Client: What surface does this minibinder cover on its target, an FHA domain-containing protein from the Cyanobacteriota/Melainabacteria group?

Target: MSKSTTECTRCGGVVSPDGTCTVCGVSSEVQGGFGGASRSQQDLYAVPARKDGRTSRPAFLIAKLTSEKYPLTQSVSKIGRDQTNNISITTDHYVSRHHAWVLQMQGGYWVEDLGSTNGTLLNGEVLQERKQIFPGDKLTFGKTEMVFSVE

Starting binder: QFNLSPAQQRQLFEDMDQFFYENEDDPELAEYAVIFRELDPEDRLILFRRLYRRYRRRFRRFFRRRFPFL

Computed backbone of the complex, before any changes:
């Protein structure tokens, strides 16, 4: 039983001799609780290294005019006119190609303007620096309004 | 935006990793290091520019000798 996996199959992190991935917290040998793809062939250990919301509820930006929901599933959600953004606002010419992003940091959600031409508004006020956002907050990119929501 | 050759871009990203390592005791920069590693190359350059403005003194000291055109 001294033979443990040496690399986590998904994140590539080093697996400790206890069988716990030092990066994502999942692997074969038990050190903490079990987390897994299934109860029988499980990610057997704590899920705190999973980035998909182990400690957060699903969050969205919801476009006010269309009610379209844009999930915020990664540490960075990119917003802008360019199609490479996670939230691509291609129809609003007042939105910069790389306009803003929403960051998952410190257990919360934060918005930061990337030096956009027309700025980013948080509840009607021009965003001067990265600020935390809370459910119900209104964000404006160019002429596009969105509401931050957590389910 | 920066007009970096592919080699210059790789060197910048390696230097950013070193910068984050040297500042790992700053909790804000430690979280930006996670963000940096998740970004594709274009967005890494955007992050670099944002962090340069936010942490001006530390970035100038660390990066001016390595990338004097920045």

Consultant: Its second and third helices lie across a patch of strands bearing the target's hydrophobic V76, W101, L103 and M105, bordered by charged K78, E112 and R130. Every structure and binding verdict here is computed rather than measured.

Client: Call the best design so far the reference. What does the binder mutation R50V do in the first round?

Consultant: Computed binding goes up, making this the reference. On helix 3, R50 forms a salt bridge with target E112, hydrogen-bonds to the D113 backbone and rests against L114. Valine only grazes E112 and L114. Perhaps arginine's bonds don't repay the cost of confining a long, charged side chain.

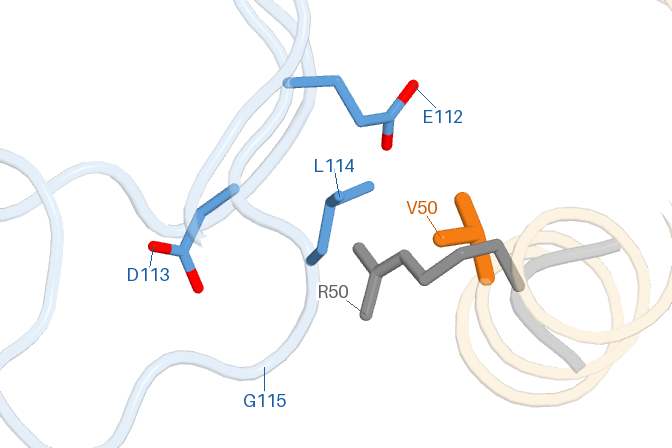
R50V beside target E112, D113 and L114, with the old side chain gray, the new one orange and target residues blue. Each close-up shows one of several predicted models, with close polar atoms joined by dashes; some don't hold up in repeat predictions, and the text doesn't count them.

Client: What about E31D, on helix 2?

Consultant: It ranks about the same, so the reference keeps E31. The shorter aspartate still touches target M105 but loses glutamate's packing and backbone hydrogen bond with Q106, suggesting that those add little here.

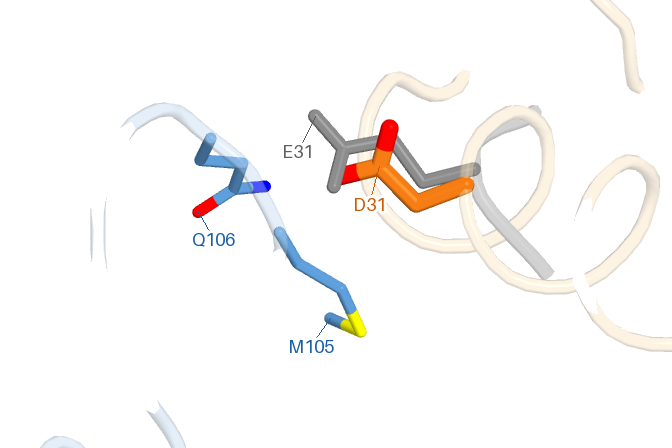
E31D beside target M105 and Q106.

Client: And V50K?

Consultant: It is predicted to bind worse. Lysine replaces valine's light touch with packing against target E112 and L114 and a bond to the D113 backbone, and the binder shifts. Like arginine, it reaches more of the target yet trails valine, possibly because its charge must shed water.

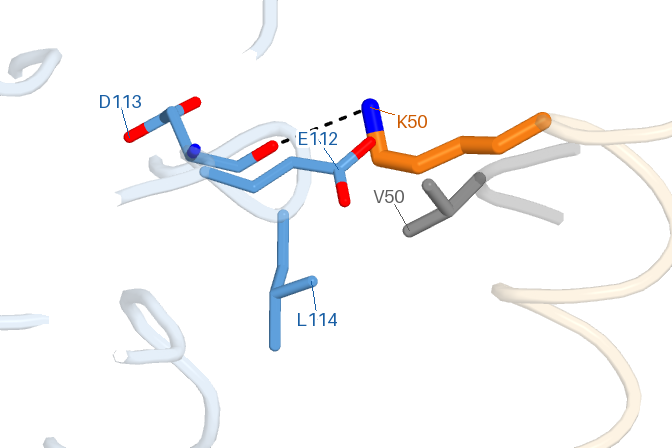
V50K with target E112, D113 and L114.

Client: How do E31V and Y32V fare together?

Consultant: They rank far lower. In the reference, both positions lean on target M105, while E31 bonds to the Q106 backbone and Y32 to E112 and R130. Valine side chains cannot form those bonds, but the variant has no reliable placement, and neither mutation can be blamed alone.

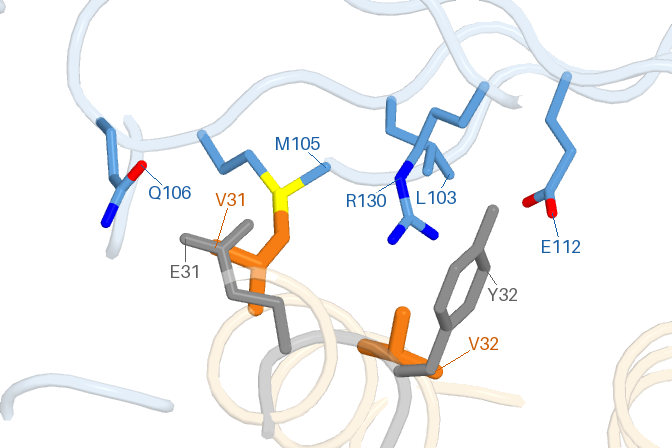
E31V and Y32V near target M105, Q106, E112 and R130.

Client: What comes of E31L with I46F?

Consultant: Computed binding goes down sharply, and the new contacts are uncertain. Leucine cannot keep E31's bond to target Q106. On helix 3, I46 nestles against target H98, W101 and L114, where a rigid ring may not fit, though the pair doesn't isolate that effect.

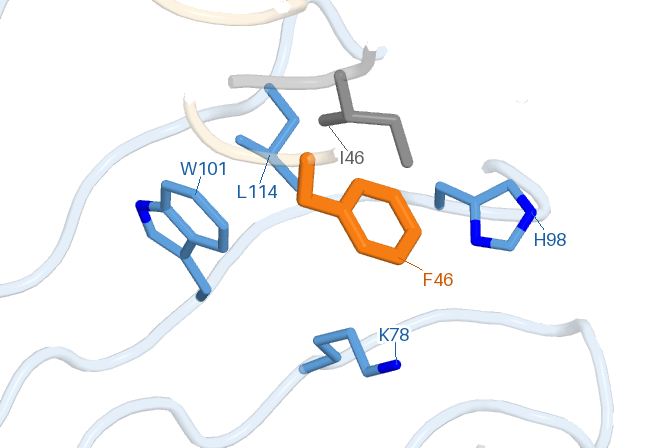
I46F among target K78, H98, W101 and L114.

Client: And E31D with L47E?

Consultant: The calculation strongly disfavors them and finds no dependable arrangement. Since E31D alone changes little, suspicion falls on L47E. That helix 3 leucine lies against target W101, and a carboxylate is a poor partner for a largely nonpolar ring.

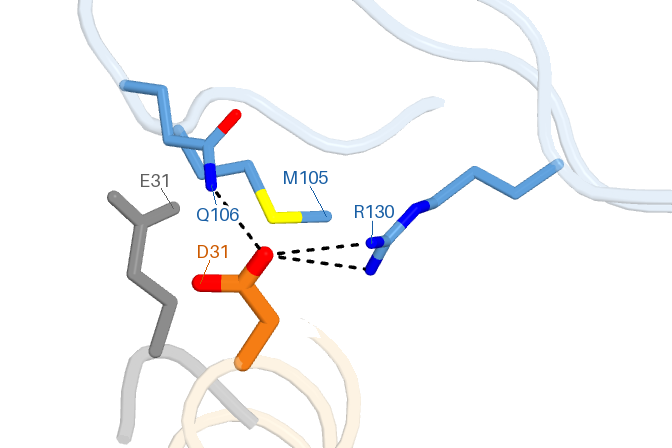
E31D near target M105, Q106 and R130.

Client: What happens with E28W and E38Q, both on helix 2?

Consultant: The pair ranks higher, and both enter the reference. E28's salt bridge to target R130 gives way to a broad ring touching M105, Q106, W110 and R130. Binder P27 and E31 also gain hydrogen bonds to target Q106. Q38 merely brushes target S75, where glutamate makes a hydrogen bond, so tryptophan's packing is a plausible explanation, although this round cannot separate the two.

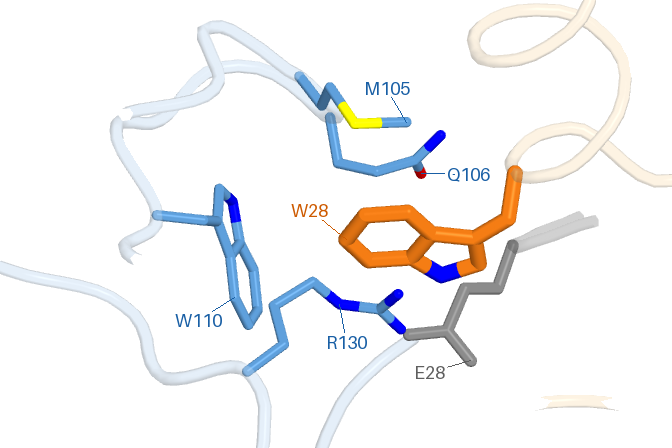
E28W with target M105, Q106, W110 and R130.

Client: How about Y32D with V50R?

Consultant: This variant is predicted to bind much worse. Aspartate forms a salt bridge with target R130 but gives up tyrosine's cover of L103 and M105. Arginine regains its bonds to target E112 and D113, while the binder moves and W28 leaves target M105 and Q106. The charge pairs apparently cannot replace the lost packing.

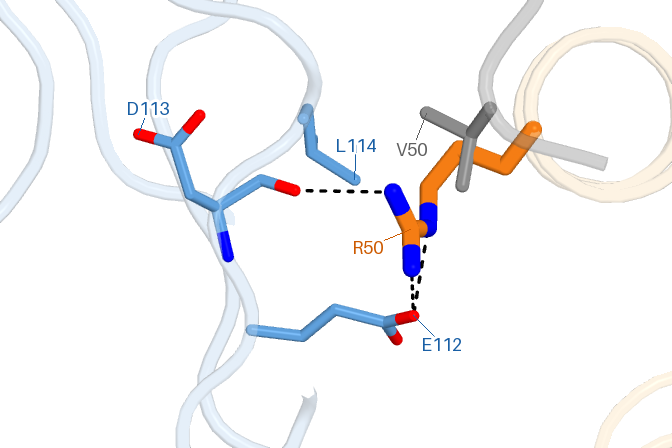
V50R beside target E112, D113 and L114.

Client: And V50K with R54N?

Consultant: Computed binding goes far down. K50 again reaches the target's D113 backbone. Further along helix 3, asparagine removes R54's like-charge encounter with target R130, but also its packing there, and the shifted binder loses bonds to Q106. V50K is already unfavorable alone, so asparagine's share is unclear.

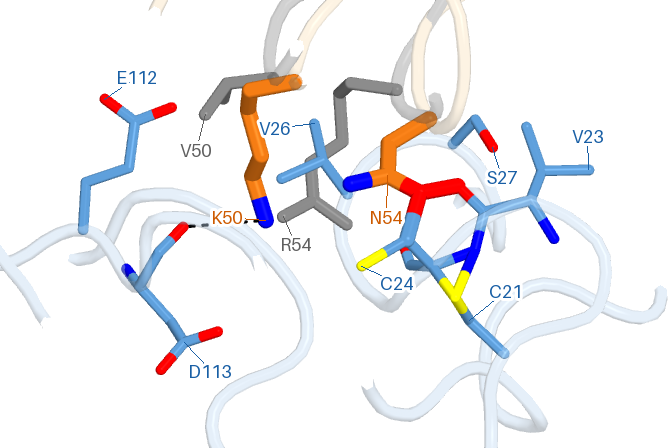
R54N and V50K near target V23, C24, E112 and D113, with the old binder laid onto the new pose.

Client: Where do W28D and D43Q land?

Consultant: They rank far below the reference. Aspartate trades tryptophan's wide footprint for a salt bridge to target R130. On helix 3, glutamine still touches target K78 but lacks the charge for D43's salt bridge. The binder shifts, and either loss could matter.

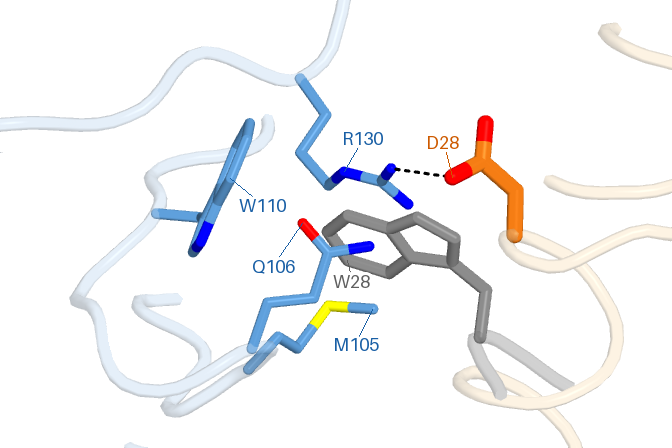
W28D among target M105, Q106, W110 and R130.

Client: What about Y32K with I35Q?

Consultant: They are heavily disfavored by the calculation. Y32 and I35, a turn apart on helix 2, together cover target V76, L103 and M105. Polar replacements probably suit that greasy surface poorly, though no trustworthy structure shows where they go.

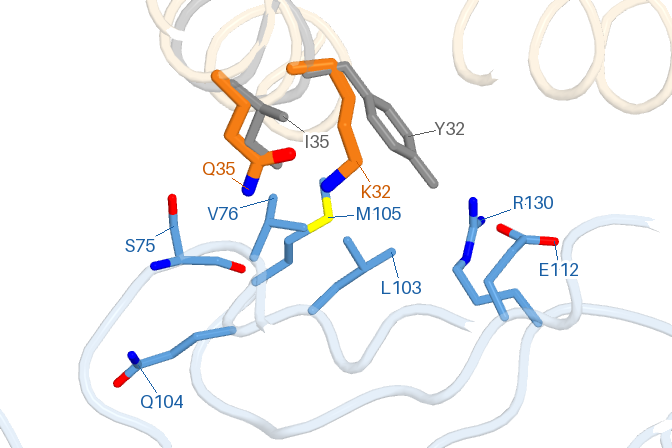
Y32K and I35Q near target V76, L103, M105 and R130, with the variant laid onto the earlier design's pose.

Client: And E24R with R54Y?

Consultant: The design is predicted to bind better and becomes the reference. Loop position 24 has no steady contact either way. Y54 removes a positive charge beside target R130, fits against E112, E129 and R130, and hydrogen-bonds to E112 and the R130 backbone. That may outweigh binder Y32 losing its bond to R130 as the pose adjusts, though R24 could contribute too.

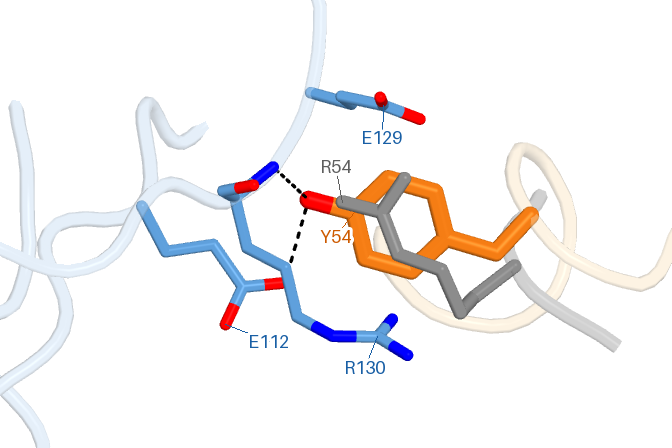
R54Y with target E112, E129 and R130.

Client: What does Q38S do?

Consultant: Computed binding is essentially unchanged, and Q38 stays. In this reference, glutamine hydrogen-bonds to target S75, whereas serine finds no lasting partner in a shifted pose. That bond appears dispensable.

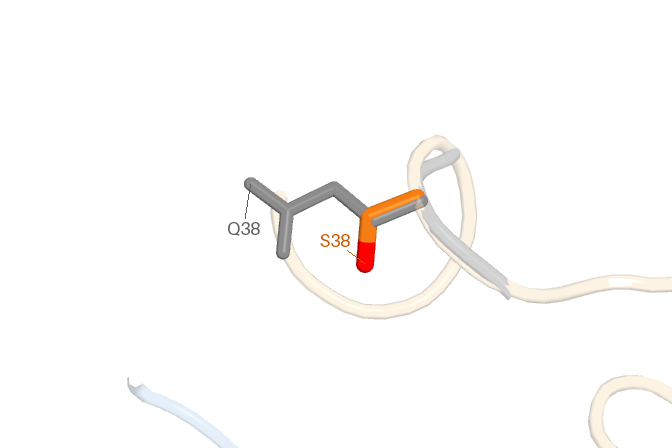
Q38S with the old binder laid onto the new pose and no target residue near enough to draw.

Client: How do E31D and R53I compare?

Consultant: They rank much lower. D31 keeps target M105 and a bond to Q106, but not the bond to its backbone. Isoleucine loses R53's link from helix 3 to the target's D113 backbone, and binder W28 slips off M105. E31D's earlier neutrality points toward R53I, but the reference has changed since then.

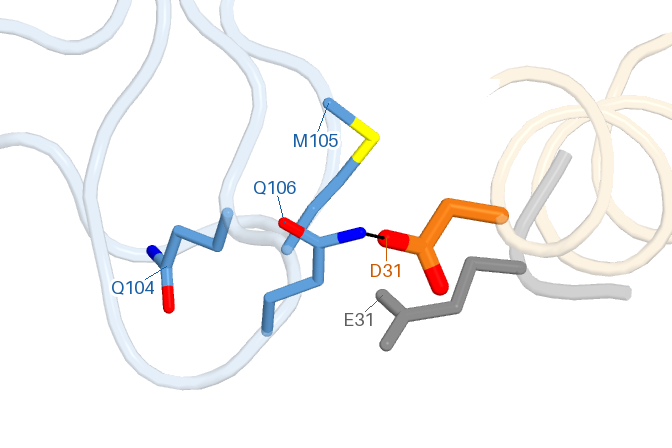
E31D beside target Q104, M105 and Q106.

Client: What about W28Y with Y32F?

Consultant: Computed binding goes down steeply. The binder repositions, with Y28 touching target C24 and M105 while giving up Q106, W110 and R130. F32 retains target L103 and M105 but leaves R130 and lacks the hydroxyl that bonds to E112. Simply keeping both positions aromatic seems insufficient.

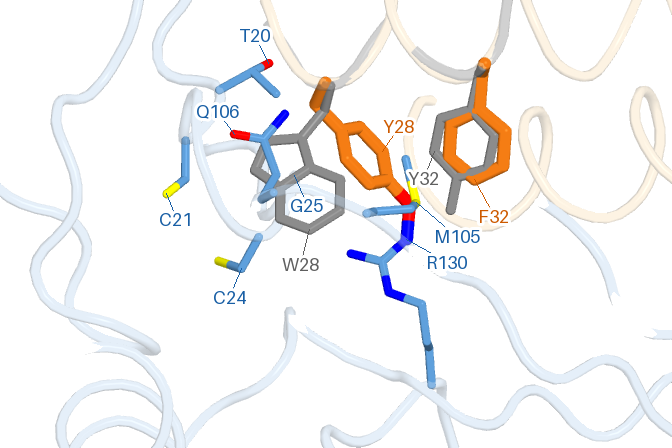
W28Y and Y32F near target C24, M105, Q106 and R130, with the old binder laid onto the new pose.

Client: And Y32I with Y55E?

Consultant: That pair is predicted to bind far worse. Of Y32's target partners, L103, M105, E112 and R130, isoleucine keeps only M105. Loop residue 55 goes from grazing target R130 to forming a salt bridge with it, but the binder shifts and Y54 loses its hydrogen bonds. Disturbing both Y32 and Y54 may cost more than the bridge returns.

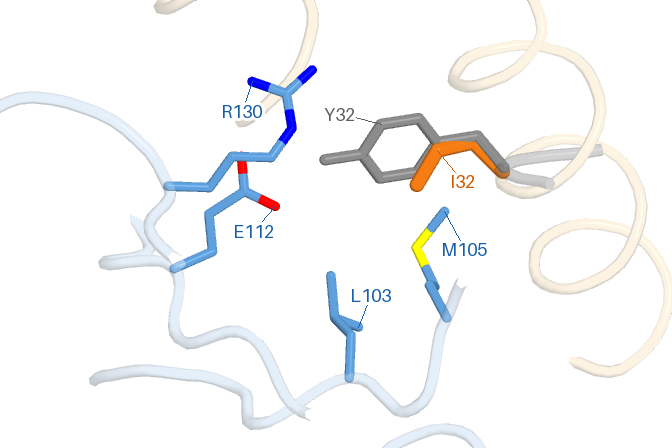
Y32I among target L103, M105, E112 and R130.

Client: What follows from F13L and E31S?

Consultant: They are favored by the calculation and join the reference. Position 13, on helix 1, has no steady target contact before or after. Serine keeps target M105 and a bond to Q106, while dropping glutamate's other Q106 contacts. As the binder resettles, Y32 regains its bond to target R130 and E42 loses its bond to H98. These contacts don't clearly explain the gain.

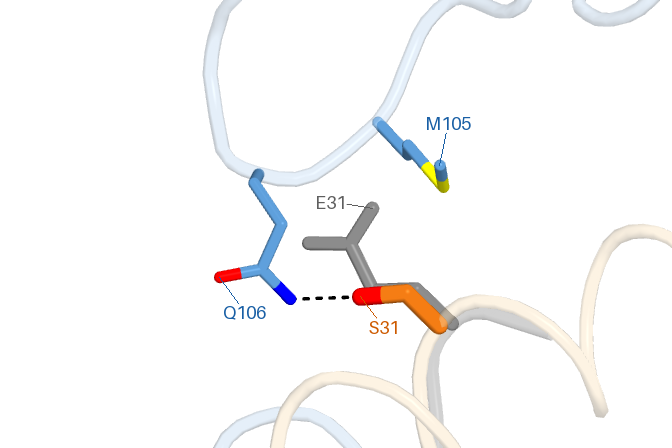
E31S beside target M105 and Q106, with the old binder laid onto the new pose.

Client: How does W28E fare?

Consultant: It ranks far lower. Glutamate pairs with target R130 but abandons M105, Q106 and W110. This single mutation isolates position 28, and suggests that tryptophan's broad packing is worth much more than the salt bridge.

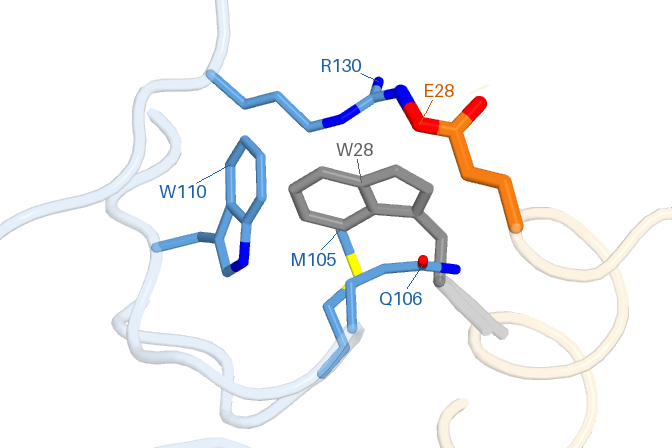
W28E with target M105, Q106, W110 and R130.

Client: And Y54R?

Consultant: Computed binding goes down. Arginine forms a salt bridge with target E112, bonds to the Q128 backbone and still touches E129, but loses tyrosine's hold on R130. Binder W28 also leaves target M105 and Q106, so tyrosine may help seat the neighboring helix.

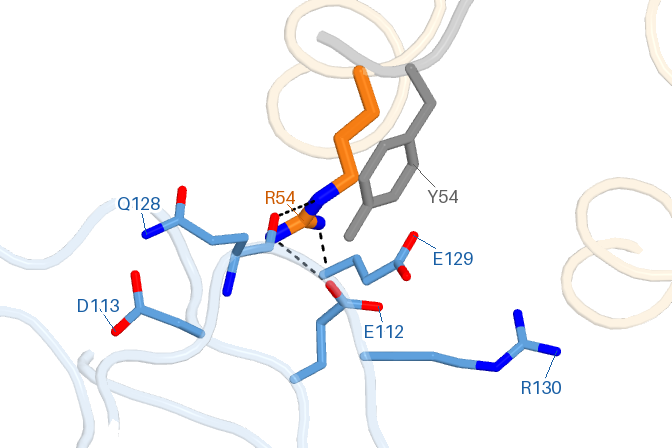
Y54R near target E112, Q128, E129 and R130.

Client: Which design ranks highest overall?

Consultant: The one carrying F13L, E24R, E28W, E31S, E38Q, R50V and R54Y. It is predicted to bind far better than the start, with a confidently modelled interface.

Final binder: QFNLSPAQQRQLLEDMDQFFYENRDDPWLASYAVIFRQLDPEDRLILFRVLYRYYRRRFRRFFRRRFPFL

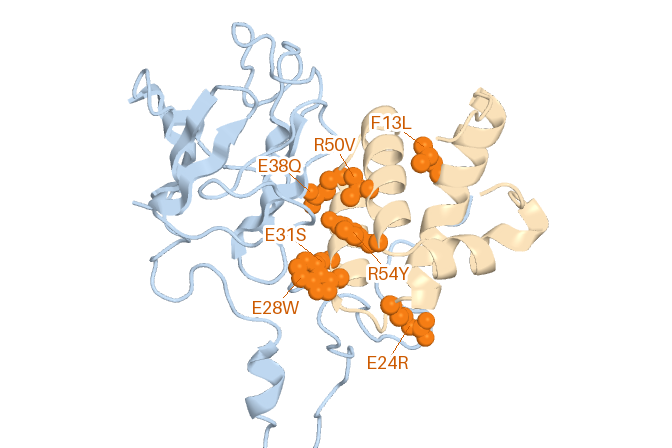
The final complex, with the target pale blue, the binder pale orange and side chains that differ from the start as orange spheres.

Client: So what does this target want from a binder?

Consultant: The predictions favor tryptophan at binder position 28, spanning target M105, Q106, W110 and R130, tyrosine at 54 against target E112 and R130, and compact valine at 50. Single mutations support each. Paired mutations suggest keeping Y32 for both ring and hydroxyl, aliphatic I35, I46 and L47 over the hydrophobic strands, acidic D43 opposite target K78, and possibly R53. Positions 31 and 38 tolerate some smaller polar residues.

The predictions disfavor long positive side chains at 50, polar or charged groups on the hydrophobic patch, and trading aromatic packing for salt bridges to target E112 or R130.